Scientist: The target is an Actinomycetes protein of the polyketide cyclase / dehydrase and lipid transport family, possibly a single domain of it.

Target sequence: MKTVEFSTTTILSAAPEEVVEHLSDPANHVGLSPLVVAVRDIRRTPDEVRFTAVERFRFGPLRRDNVIEASMRLGARTVSGDVVSPGGVRLDYEFRIEAVAEGTRLVDHYRLSAPFGVLRFAVGQAKKVQVARGRELARRFSSTR

Starting minibinder: SAEAERQLLDFVLAEFGDVPITDEAMRELRELLRRIVAMADRRDAGEPVDESVLDEFFIIFGI

In silico complex, binder last:
């Protein structure tokens, strides 16, 4: 079992409060997280958002939609959580939202743990997810006028 | 390596739980995993590789 950490940074023209609000709504992650194809049953408390997620896995000829219970822990300028797969991949995520002159600096941070034979592939896919998320958020906020 | 192939296979089977898998689907999956490991072994040896085979294999989930 090995652990790696890595981040991407995206500058968004939206206010930090708008970015936090957007990321704290699990429904908005459909299209930001490629395995998440649906979100439902969203339940909110001041410190936590709980929801049901449908994740679509693809392993060659095998396709499976899994229904999972998920949560996000909310801070003033953070949204964080963790997911553990049955196969032993653990992902701890944290979005850090910082005010800057241009609007918001979003730091998209992962801590990823996996068995050795899985880790070398999981890192590449996780980085693709982070890049795609940053690009899509930039598009979403730049199109609001 | 055979060990990396086995580790990826164990991961996939754990993700699918007790859902039955046909013999033909199992053969196709093992061939895919073999190609993925071969690509990664070449990459680790410093060879240029085409990683498009990973488009057939998603192992990250969540947010």
């Amino acid at each position: 079992m090995k652990t790696v950490e890595f981040s991407t940074t995206t500058i968004l023209s939206a206010a930090p409060e708008e970015v936090v609000e957007h990321l704290s709504d699990p429904a908005n992650h459909v299209g930001l997280s490629p395995l998440v194809v649906a979100v439902r049953d969203i339940r909110r408390t001041p410190d936590e958002v709980r929801f049901t997620a449908v994740e679509r896995f693809r392993f060659g000829p095998l396709r499976r939609d899994n229904v999972i219970e998920a949560s996000m822990r909310l801070g003033a300028r953070t949204v964080s959580g963790d997911v553990v797969s049955p196969g032993g991949v653990r992902l701890d995520y944290e979005f850090r939202i910082e005010a800057v002159a241009e609007g918001t600096r979003l730091v998209d941070h992962y801590r990823l743990s996996a068995p050795f034979g899985v880790l070398r592939f999981a890192v590449g896919q996780a980085k693709k997810v982070q890049v795609a998320r940053g690009r899509e958020l930039a598009r979403r906020f730049s199109s609001t006028r | 390596s055979a060990e990396a192939e086995r580790q990826l296979l164990d991961f996939v089977l754990a993700e699918f739980g007790d859902v039955p898998i046909t013999d033909e689907a199992m053969r196709e999956l093992r061939e895919l995993l073999r190609r993925i490991v071969a690509m990664a072994d070449r990459r680790d040896a410093g060879e240029p590789v085409d990683e498009s085979v990973l488009d057939e294999f998603f192992i990250i989930f969540g947010i």

Colleague: The structures and effects on binding are all computed, so they are plausible estimates rather than measurements.

Scientist: If the binder swap Glu28Lys is adopted, is it worth keeping?

Colleague: No, predicted binding declines. Glu28, in the binder's second helix, rests against target Pro61, and with lysine there is no reliable bound structure. The charge is reversed, but contact with an uncharged proline doesn't explain why that matters. The starting design remains the incumbent, our best so far.

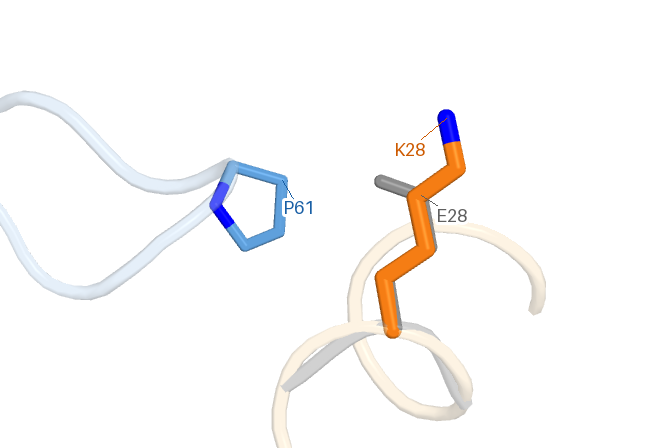
Glu28Lys overlaid on the earlier pose near target Pro61, with the old side chain gray, the new one orange and the target's residues blue. Throughout, dashed lines are the polar contacts of just the one model drawn; the text goes by what most predictions agree on, which may be fewer bonds.

Scientist: Would Ile59Leu count as an affinity-maturing swap?

Colleague: No, predicted affinity stays about flat, so isoleucine stays. In the binder's tail loop, either residue touches target Phe121 and Ala122 and makes a backbone hydrogen bond to Gln125. Leucine trades packing against target Phe59 for Gln125, while binder Ile63 gains a backbone bond to target Arg133. It looks like an even exchange.

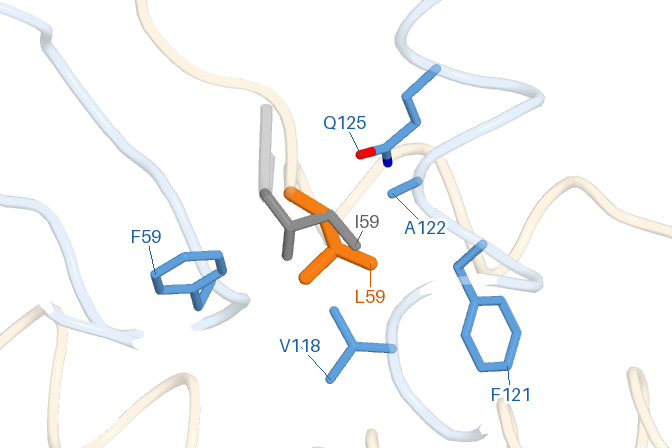
Ile59Leu with target Phe59, Val118, Phe121, Ala122 and Gln125.

Scientist: Is it true that Glu28Arg leaves binding unaffected?

Colleague: No, binding is expected to drop. Glutamate lies against target Pro61, whereas the arginine design cannot be placed with confidence. Like lysine, arginine is long and positive, though that alone doesn't establish charge as the cause.

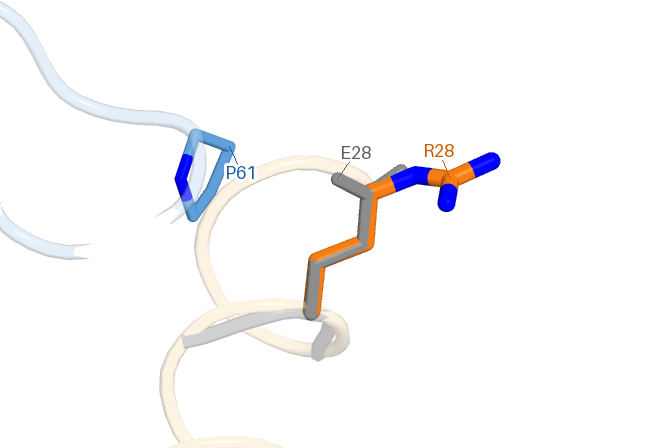
Glu28Arg overlaid on the earlier pose beside target Pro61.

Scientist: Does Val12Gln leave affinity intact?

Colleague: No, computed affinity drops. Val12, in the binder's first helix, sits against target Phe59, and with glutamine the binding arrangement becomes uncertain. A longer, polar side chain is probably a poor substitute for a compact hydrophobic one beside that ring.

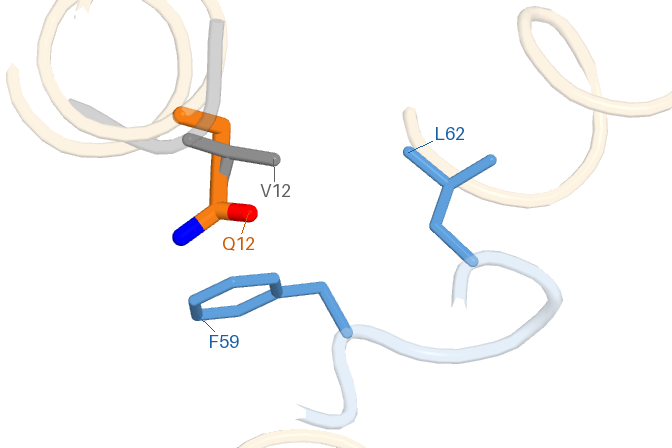
Val12Gln overlaid on the earlier pose with target Phe59 and Leu62.

Scientist: Does the design with Asp41Glu and Glu56Val bind more tightly than the incumbent?

Colleague: No, less tightly in the prediction, and without a dependable complex. In the incumbent, Asp41 on the second helix forms a salt bridge with target Arg120, and Glu56 on the third bonds backbone to backbone with target Gly60. Extra length could misalign the bridge, or branched valine could disturb the helix, but the effects can't be separated.

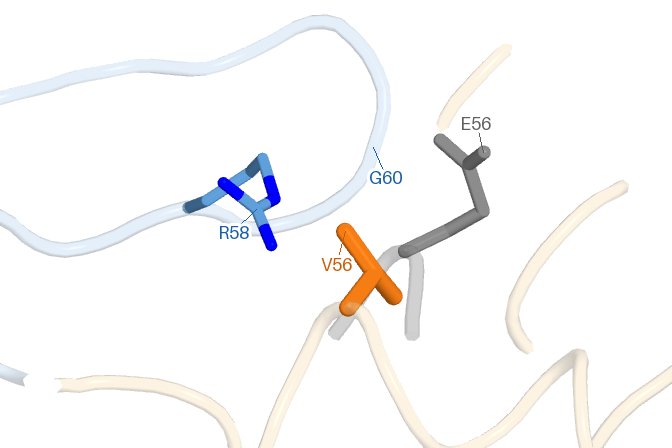
Glu56Val overlaid on the earlier pose with target Arg58 and Gly60.

Scientist: Are Leu8Asp and Glu56Met together worth keeping?

Colleague: No, modelled binding declines, and no clear placement emerges. Leu8, on the binder's first helix, nestles against target Gly117, Val118 and Phe121, where burying a charge should be costly. That is a plausible cause, but the design also changes the residue bonded to target Gly60.

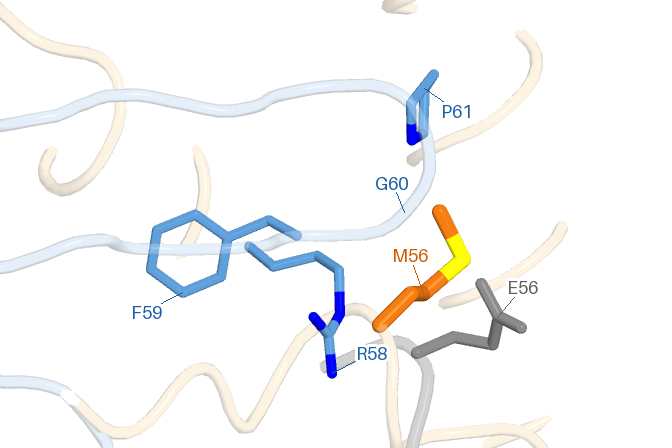
Glu56Met overlaid on the earlier pose with target Arg58, Phe59, Gly60 and Pro61.

Scientist: Would Leu32Pro mature affinity?

Colleague: No, it erodes predicted affinity and leaves the complex unresolved. Binder Leu32 only grazes target Phe59 and Gly60, but it sits within the second helix. Proline lacks the backbone hydrogen that a helix needs, so the damage may be to the binder's fold.

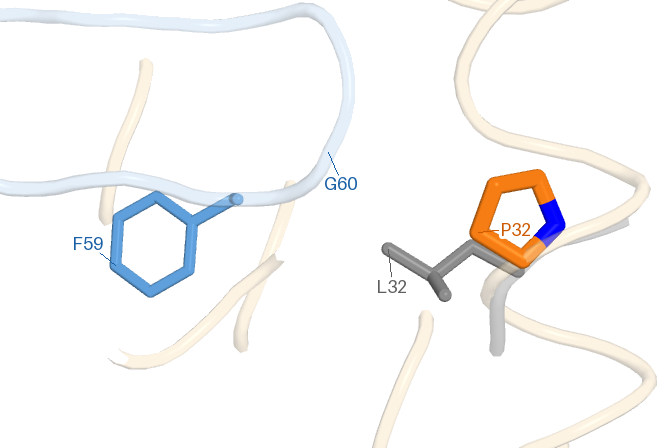
Leu32Pro overlaid on the earlier pose near target Phe59 and Gly60.

Scientist: Is binding unaffected by Arg43Tyr?

Colleague: Yes, essentially unaffected in the prediction. Arg43, on the binder's second helix, lies near the similarly positive target Arg120. Tyrosine removes that pairing but finds no lasting contact, while binder Glu15 gains packing against target Gly87. The repulsion apparently costs little, and the incumbent stands.

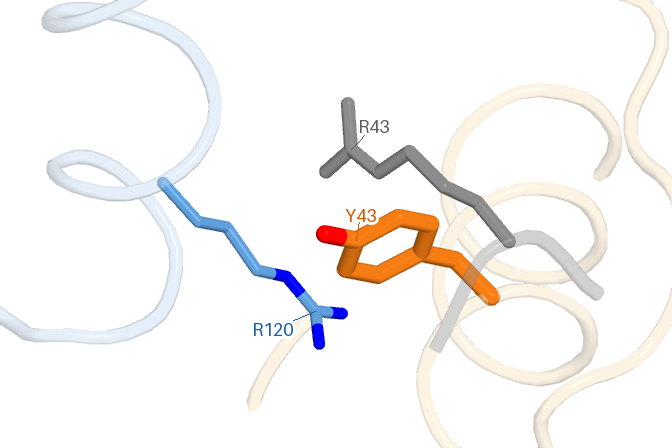
Arg43Tyr with target Arg120.

Scientist: Do Phe11Leu and Met39Phe together leave affinity intact?

Colleague: No, expected affinity drops, and the binder's placement is doubtful. Phe11, on its first helix, spans target Phe59, Gly87, Val89 and Val118, while Met39, on its second, just brushes target Phe121. Leucine may underfill the first site, or the new ring may crowd the second.

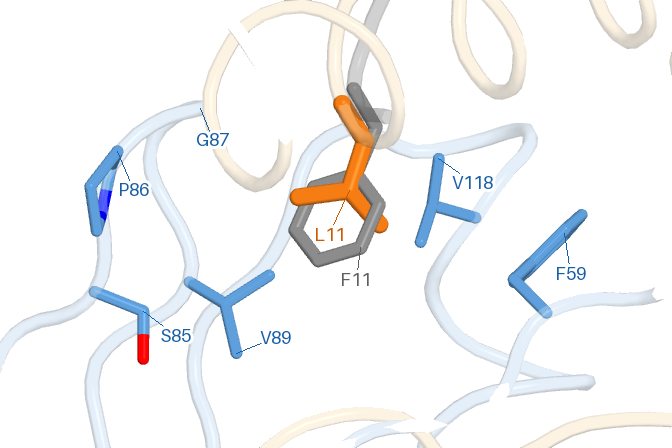
Phe11Leu with target Phe59, Ser85, Pro86, Gly87, Val89 and Val118.

Scientist: Does the Phe11Ile design bind more tightly than the incumbent?

Colleague: No, it is predicted to bind less tightly, with no trustworthy bound arrangement. This swap isolates binder position 11. Isoleucine is hydrophobic too, so the patch around target Val89 and Val118 seems to need the reach or flat shape of the ring.

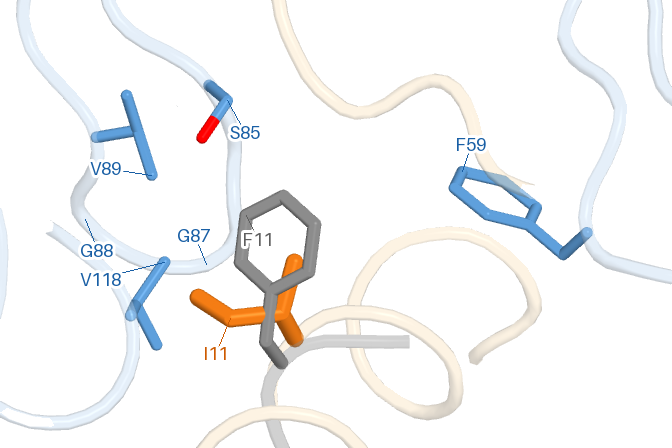
Phe11Ile with target Phe59, Ser85, Gly87, Gly88, Val89 and Val118.

Scientist: If Phe11Leu is paired with Asp41Gln, is that worth keeping?

Colleague: No, computed binding declines, and the complex is again uncertain. The binder gives up both its ring at position 11 and the charge that pairs with target Arg120. Either could matter, though every design lacking that ring fares worse.

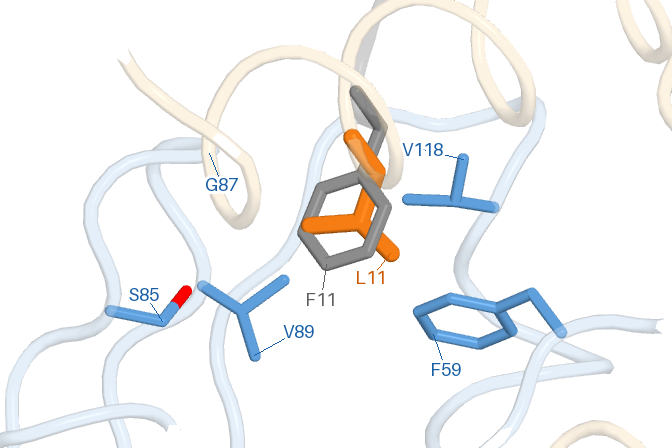
Phe11Leu with target Phe59, Ser85, Gly87, Val89 and Val118.

Scientist: Is Glu28Tyr an affinity-maturing swap?

Colleague: No, it erodes modelled affinity. An aromatic ring could in principle stack on target Pro61, yet no convincing complex results. Since neutral tyrosine loses as lysine and arginine do, added positive charge can't be the whole story. Glutamate seems to supply something that its contacts don't reveal.

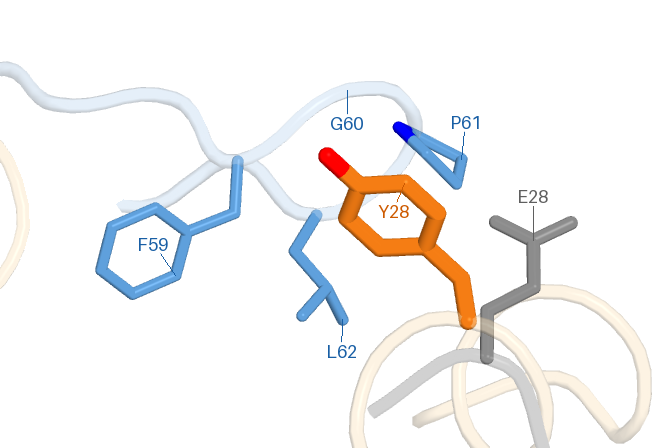
Glu28Tyr with target Phe59, Gly60, Pro61 and Leu62.

Scientist: Is it true that Phe57Val leaves binding unaffected?

Colleague: No, predicted binding rises sharply, and this becomes the incumbent. At the start of the binder's tail, valine keeps the contact with target Phe59 and the backbone bond to Gln125, and also reaches target Phe121. Binder Phe16, Ala25 and Leu32 gain packing against target Phe57, Pro61 and Phe59 respectively, although binder Glu15 and Ala40 lose some. The smaller side chain may let the helices settle more snugly.

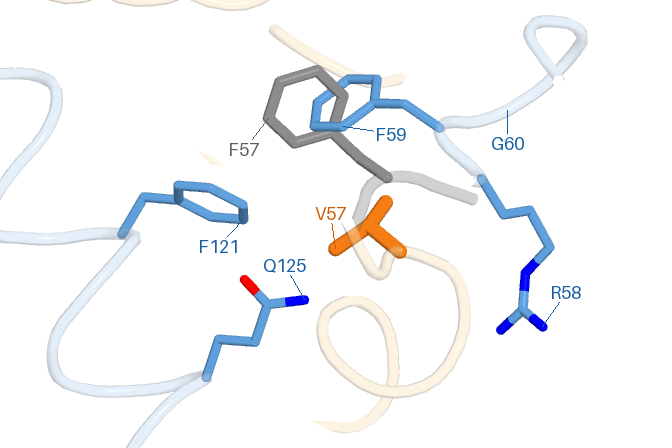
Phe57Val with target Arg58, Phe59, Gly60, Phe121 and Gln125.

Scientist: Does adding Leu29Thr leave affinity intact?

Colleague: Predicted affinity actually increases by a large margin, so the swap carries forward. Both residues touch target Phe59 from the second helix, so the local contact doesn't explain the gain. Elsewhere, binder Phe11 reaches target Phe121 and binder Glu15 meets target Phe57. Target Arg58 gains a salt bridge with binder Glu56 and loses a bond to the backbone of binder Asp55. A subtle repositioning may be responsible.

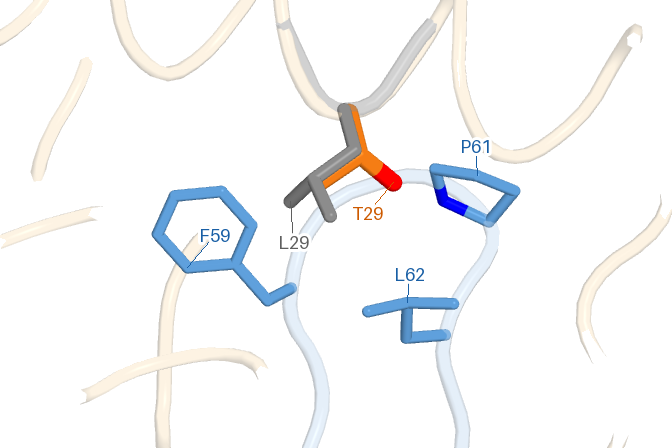
Leu29Thr with target Phe59, Pro61 and Leu62.

Scientist: Does the Ala40His design bind more tightly than this incumbent?

Colleague: Yes, more tightly by prediction, and it takes over. On the binder's second helix, alanine touches only target Arg120 at this stage. Histidine keeps that contact, adds a backbone hydrogen bond to it and reaches target Phe121. Its ring probably covers surface that alanine leaves open, although binder Glu56 loses its salt bridge.

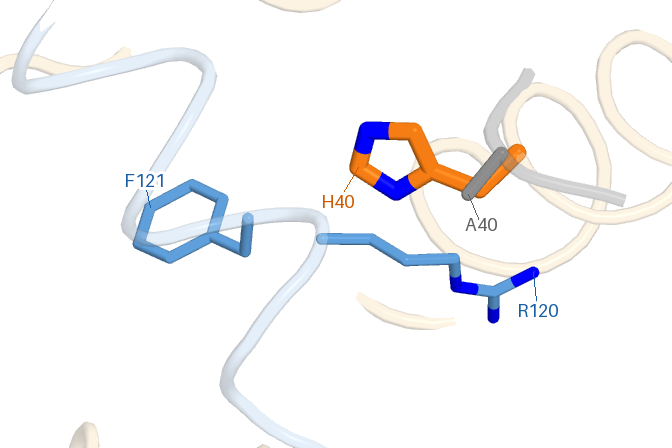
Ala40His with target Arg120 and Phe121.

Scientist: If Phe58Glu and Ile60Gly are adopted together, are they worth keeping?

Colleague: Yes, computed binding improves, and both tail swaps join the incumbent. Binder Phe58 touches target Pro34, Leu35 and Lys128 and pairs its backbone with that of target Arg58. Glutamate retains the Leu35 contact and the backbone pairing, and adds packing and a salt bridge with that arginine.

Binder Ile60 lies against target Val89, Phe121, Ala122 and Gln125, whereas glycine makes hardly any contact. Meanwhile binder Phe61 reaches target Ala122, and binder Asp18 bridges to target Arg64. Charge pairing and a more flexible tail could both help, but neither swap can be credited alone.

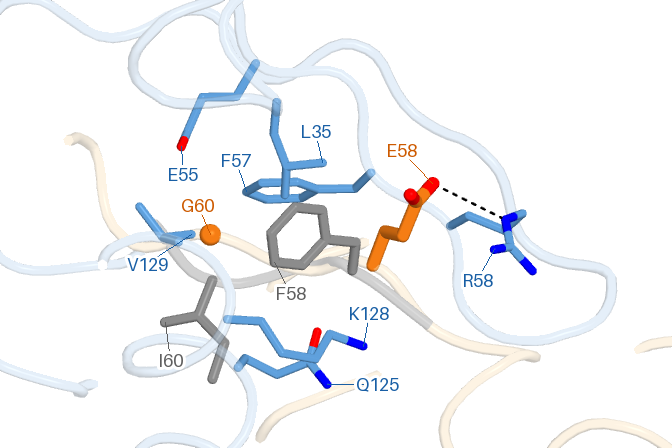
Phe58Glu and Ile60Gly with target Leu35, Glu55, Phe57, Arg58, Gln125, Lys128 and Val129.

Scientist: Would Ile63Asn be considered affinity-maturing?

Colleague: No, expected affinity stays roughly flat, so isoleucine remains. As the binder's last residue, it touches target His29, Tyr93 and Phe95, with a backbone bond to Tyr110. Asparagine lies against target Tyr93 and Tyr110 and hydrogen-bonds to Tyr110 and Arg133 through both side chain and backbone. Polar bonds seem to offset the lost hydrophobic contact.

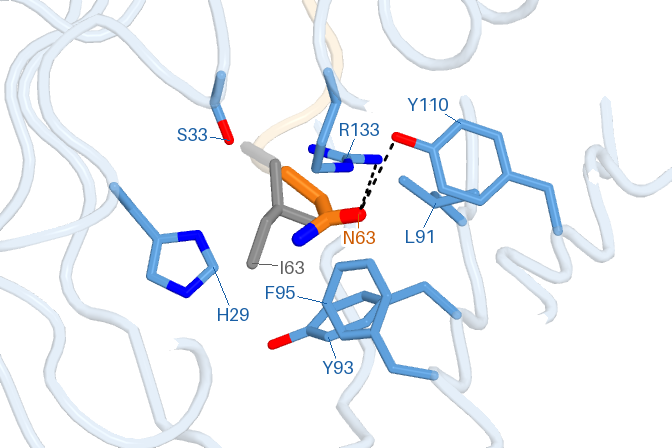
Ile63Asn with target His29, Tyr93, Phe95, Tyr110 and Arg133.

Scientist: Is it true that Phe61Leu makes no difference to binding?

Colleague: Yes, modelled binding is essentially unaffected, and the incumbent stays. In the binder's tail, leucine still meets target Val89 and Leu91 but loses Ala122. A smaller hydrophobic side chain appears sufficient here.

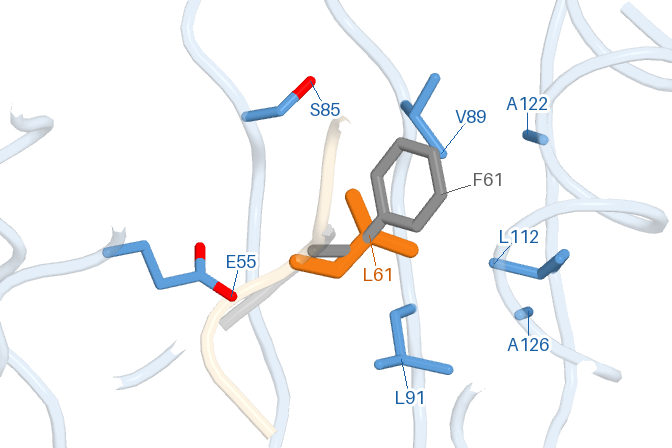
Phe61Leu with target residues including Val89, Leu91 and Ala122.

Scientist: Do Thr29Phe and Ile59Val together leave affinity intact?

Colleague: Yes, predicted affinity is about the same, and neither is carried forward. Binder Phe29 adds target Pro61 and Leu62 to its Phe59 contact. Binder Val59 keeps target Phe57, Phe121 and the backbone bond to Gln125 but loses Phe59, and binder Ile36 slips off target Phe121. Gains and losses may cancel, or both swaps may be neutral, so we can't conclude that position 29 must be small.

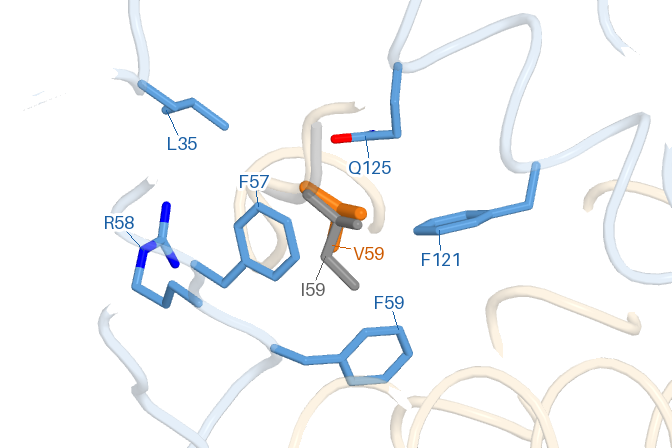
Ile59Val with target Leu35, Phe57, Arg58, Phe59, Phe121 and Gln125.

Scientist: Which design comes out best overall?

Colleague: The one carrying Phe57Val, Leu29Thr, Ala40His, Phe58Glu and Ile60Gly. It is predicted to bind far better than the start, with a confidently modelled interface.

Its sequence is: SAEAERQLLDFVLAEFGDVPITDEAMRETRELLRRIVAMHDRRDAGEPVDESVLDEVEIGFGI

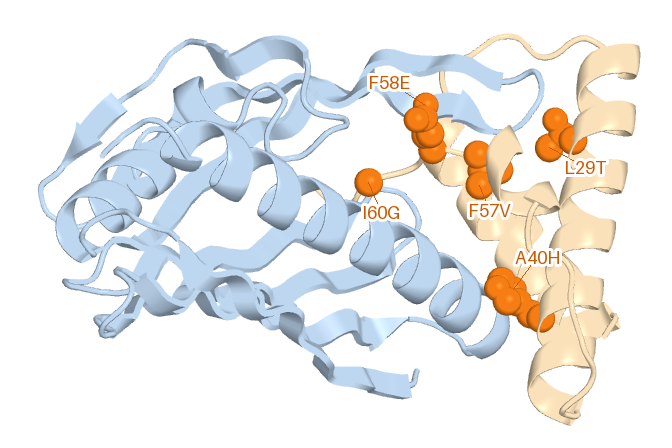
The whole final complex, with the target pale blue, the binder pale orange and side chains that differ from the start as orange spheres.

Scientist: So what does this target want from a binder?

Colleague: The predictions favor well-fitted hydrophobic cover over target Phe59 and Phe121, supplied by binder Leu8, Phe11, Val12, Phe16, Leu32, Ile36, Val57 and Ile59. The preferred size depends on the site: binder position 11 favors its aromatic ring, while the largest gains come from trimming position 57 to valine and position 29 to threonine. Histidine suits position 40, against target Arg120 and Phe121.

Around that core, the favored design sets acids against target arginines: binder Asp41 and Asp44 with Arg120, Asp18 with Arg64, and Glu58, introduced alongside Gly60, with Arg58. Its tail makes backbone bonds to target Glu55, Arg58, Tyr110 and Gln125, and tolerates leucine at 59 or 61 and asparagine at 63.

The predictions argue against proline within the binder's second helix, glutamine at 12, a smaller aliphatic residue at 11, and replacing Glu28 with a basic or aromatic residue. A charge at 8 and changes at 41 or 56 also look risky, though that evidence comes only from paired swaps.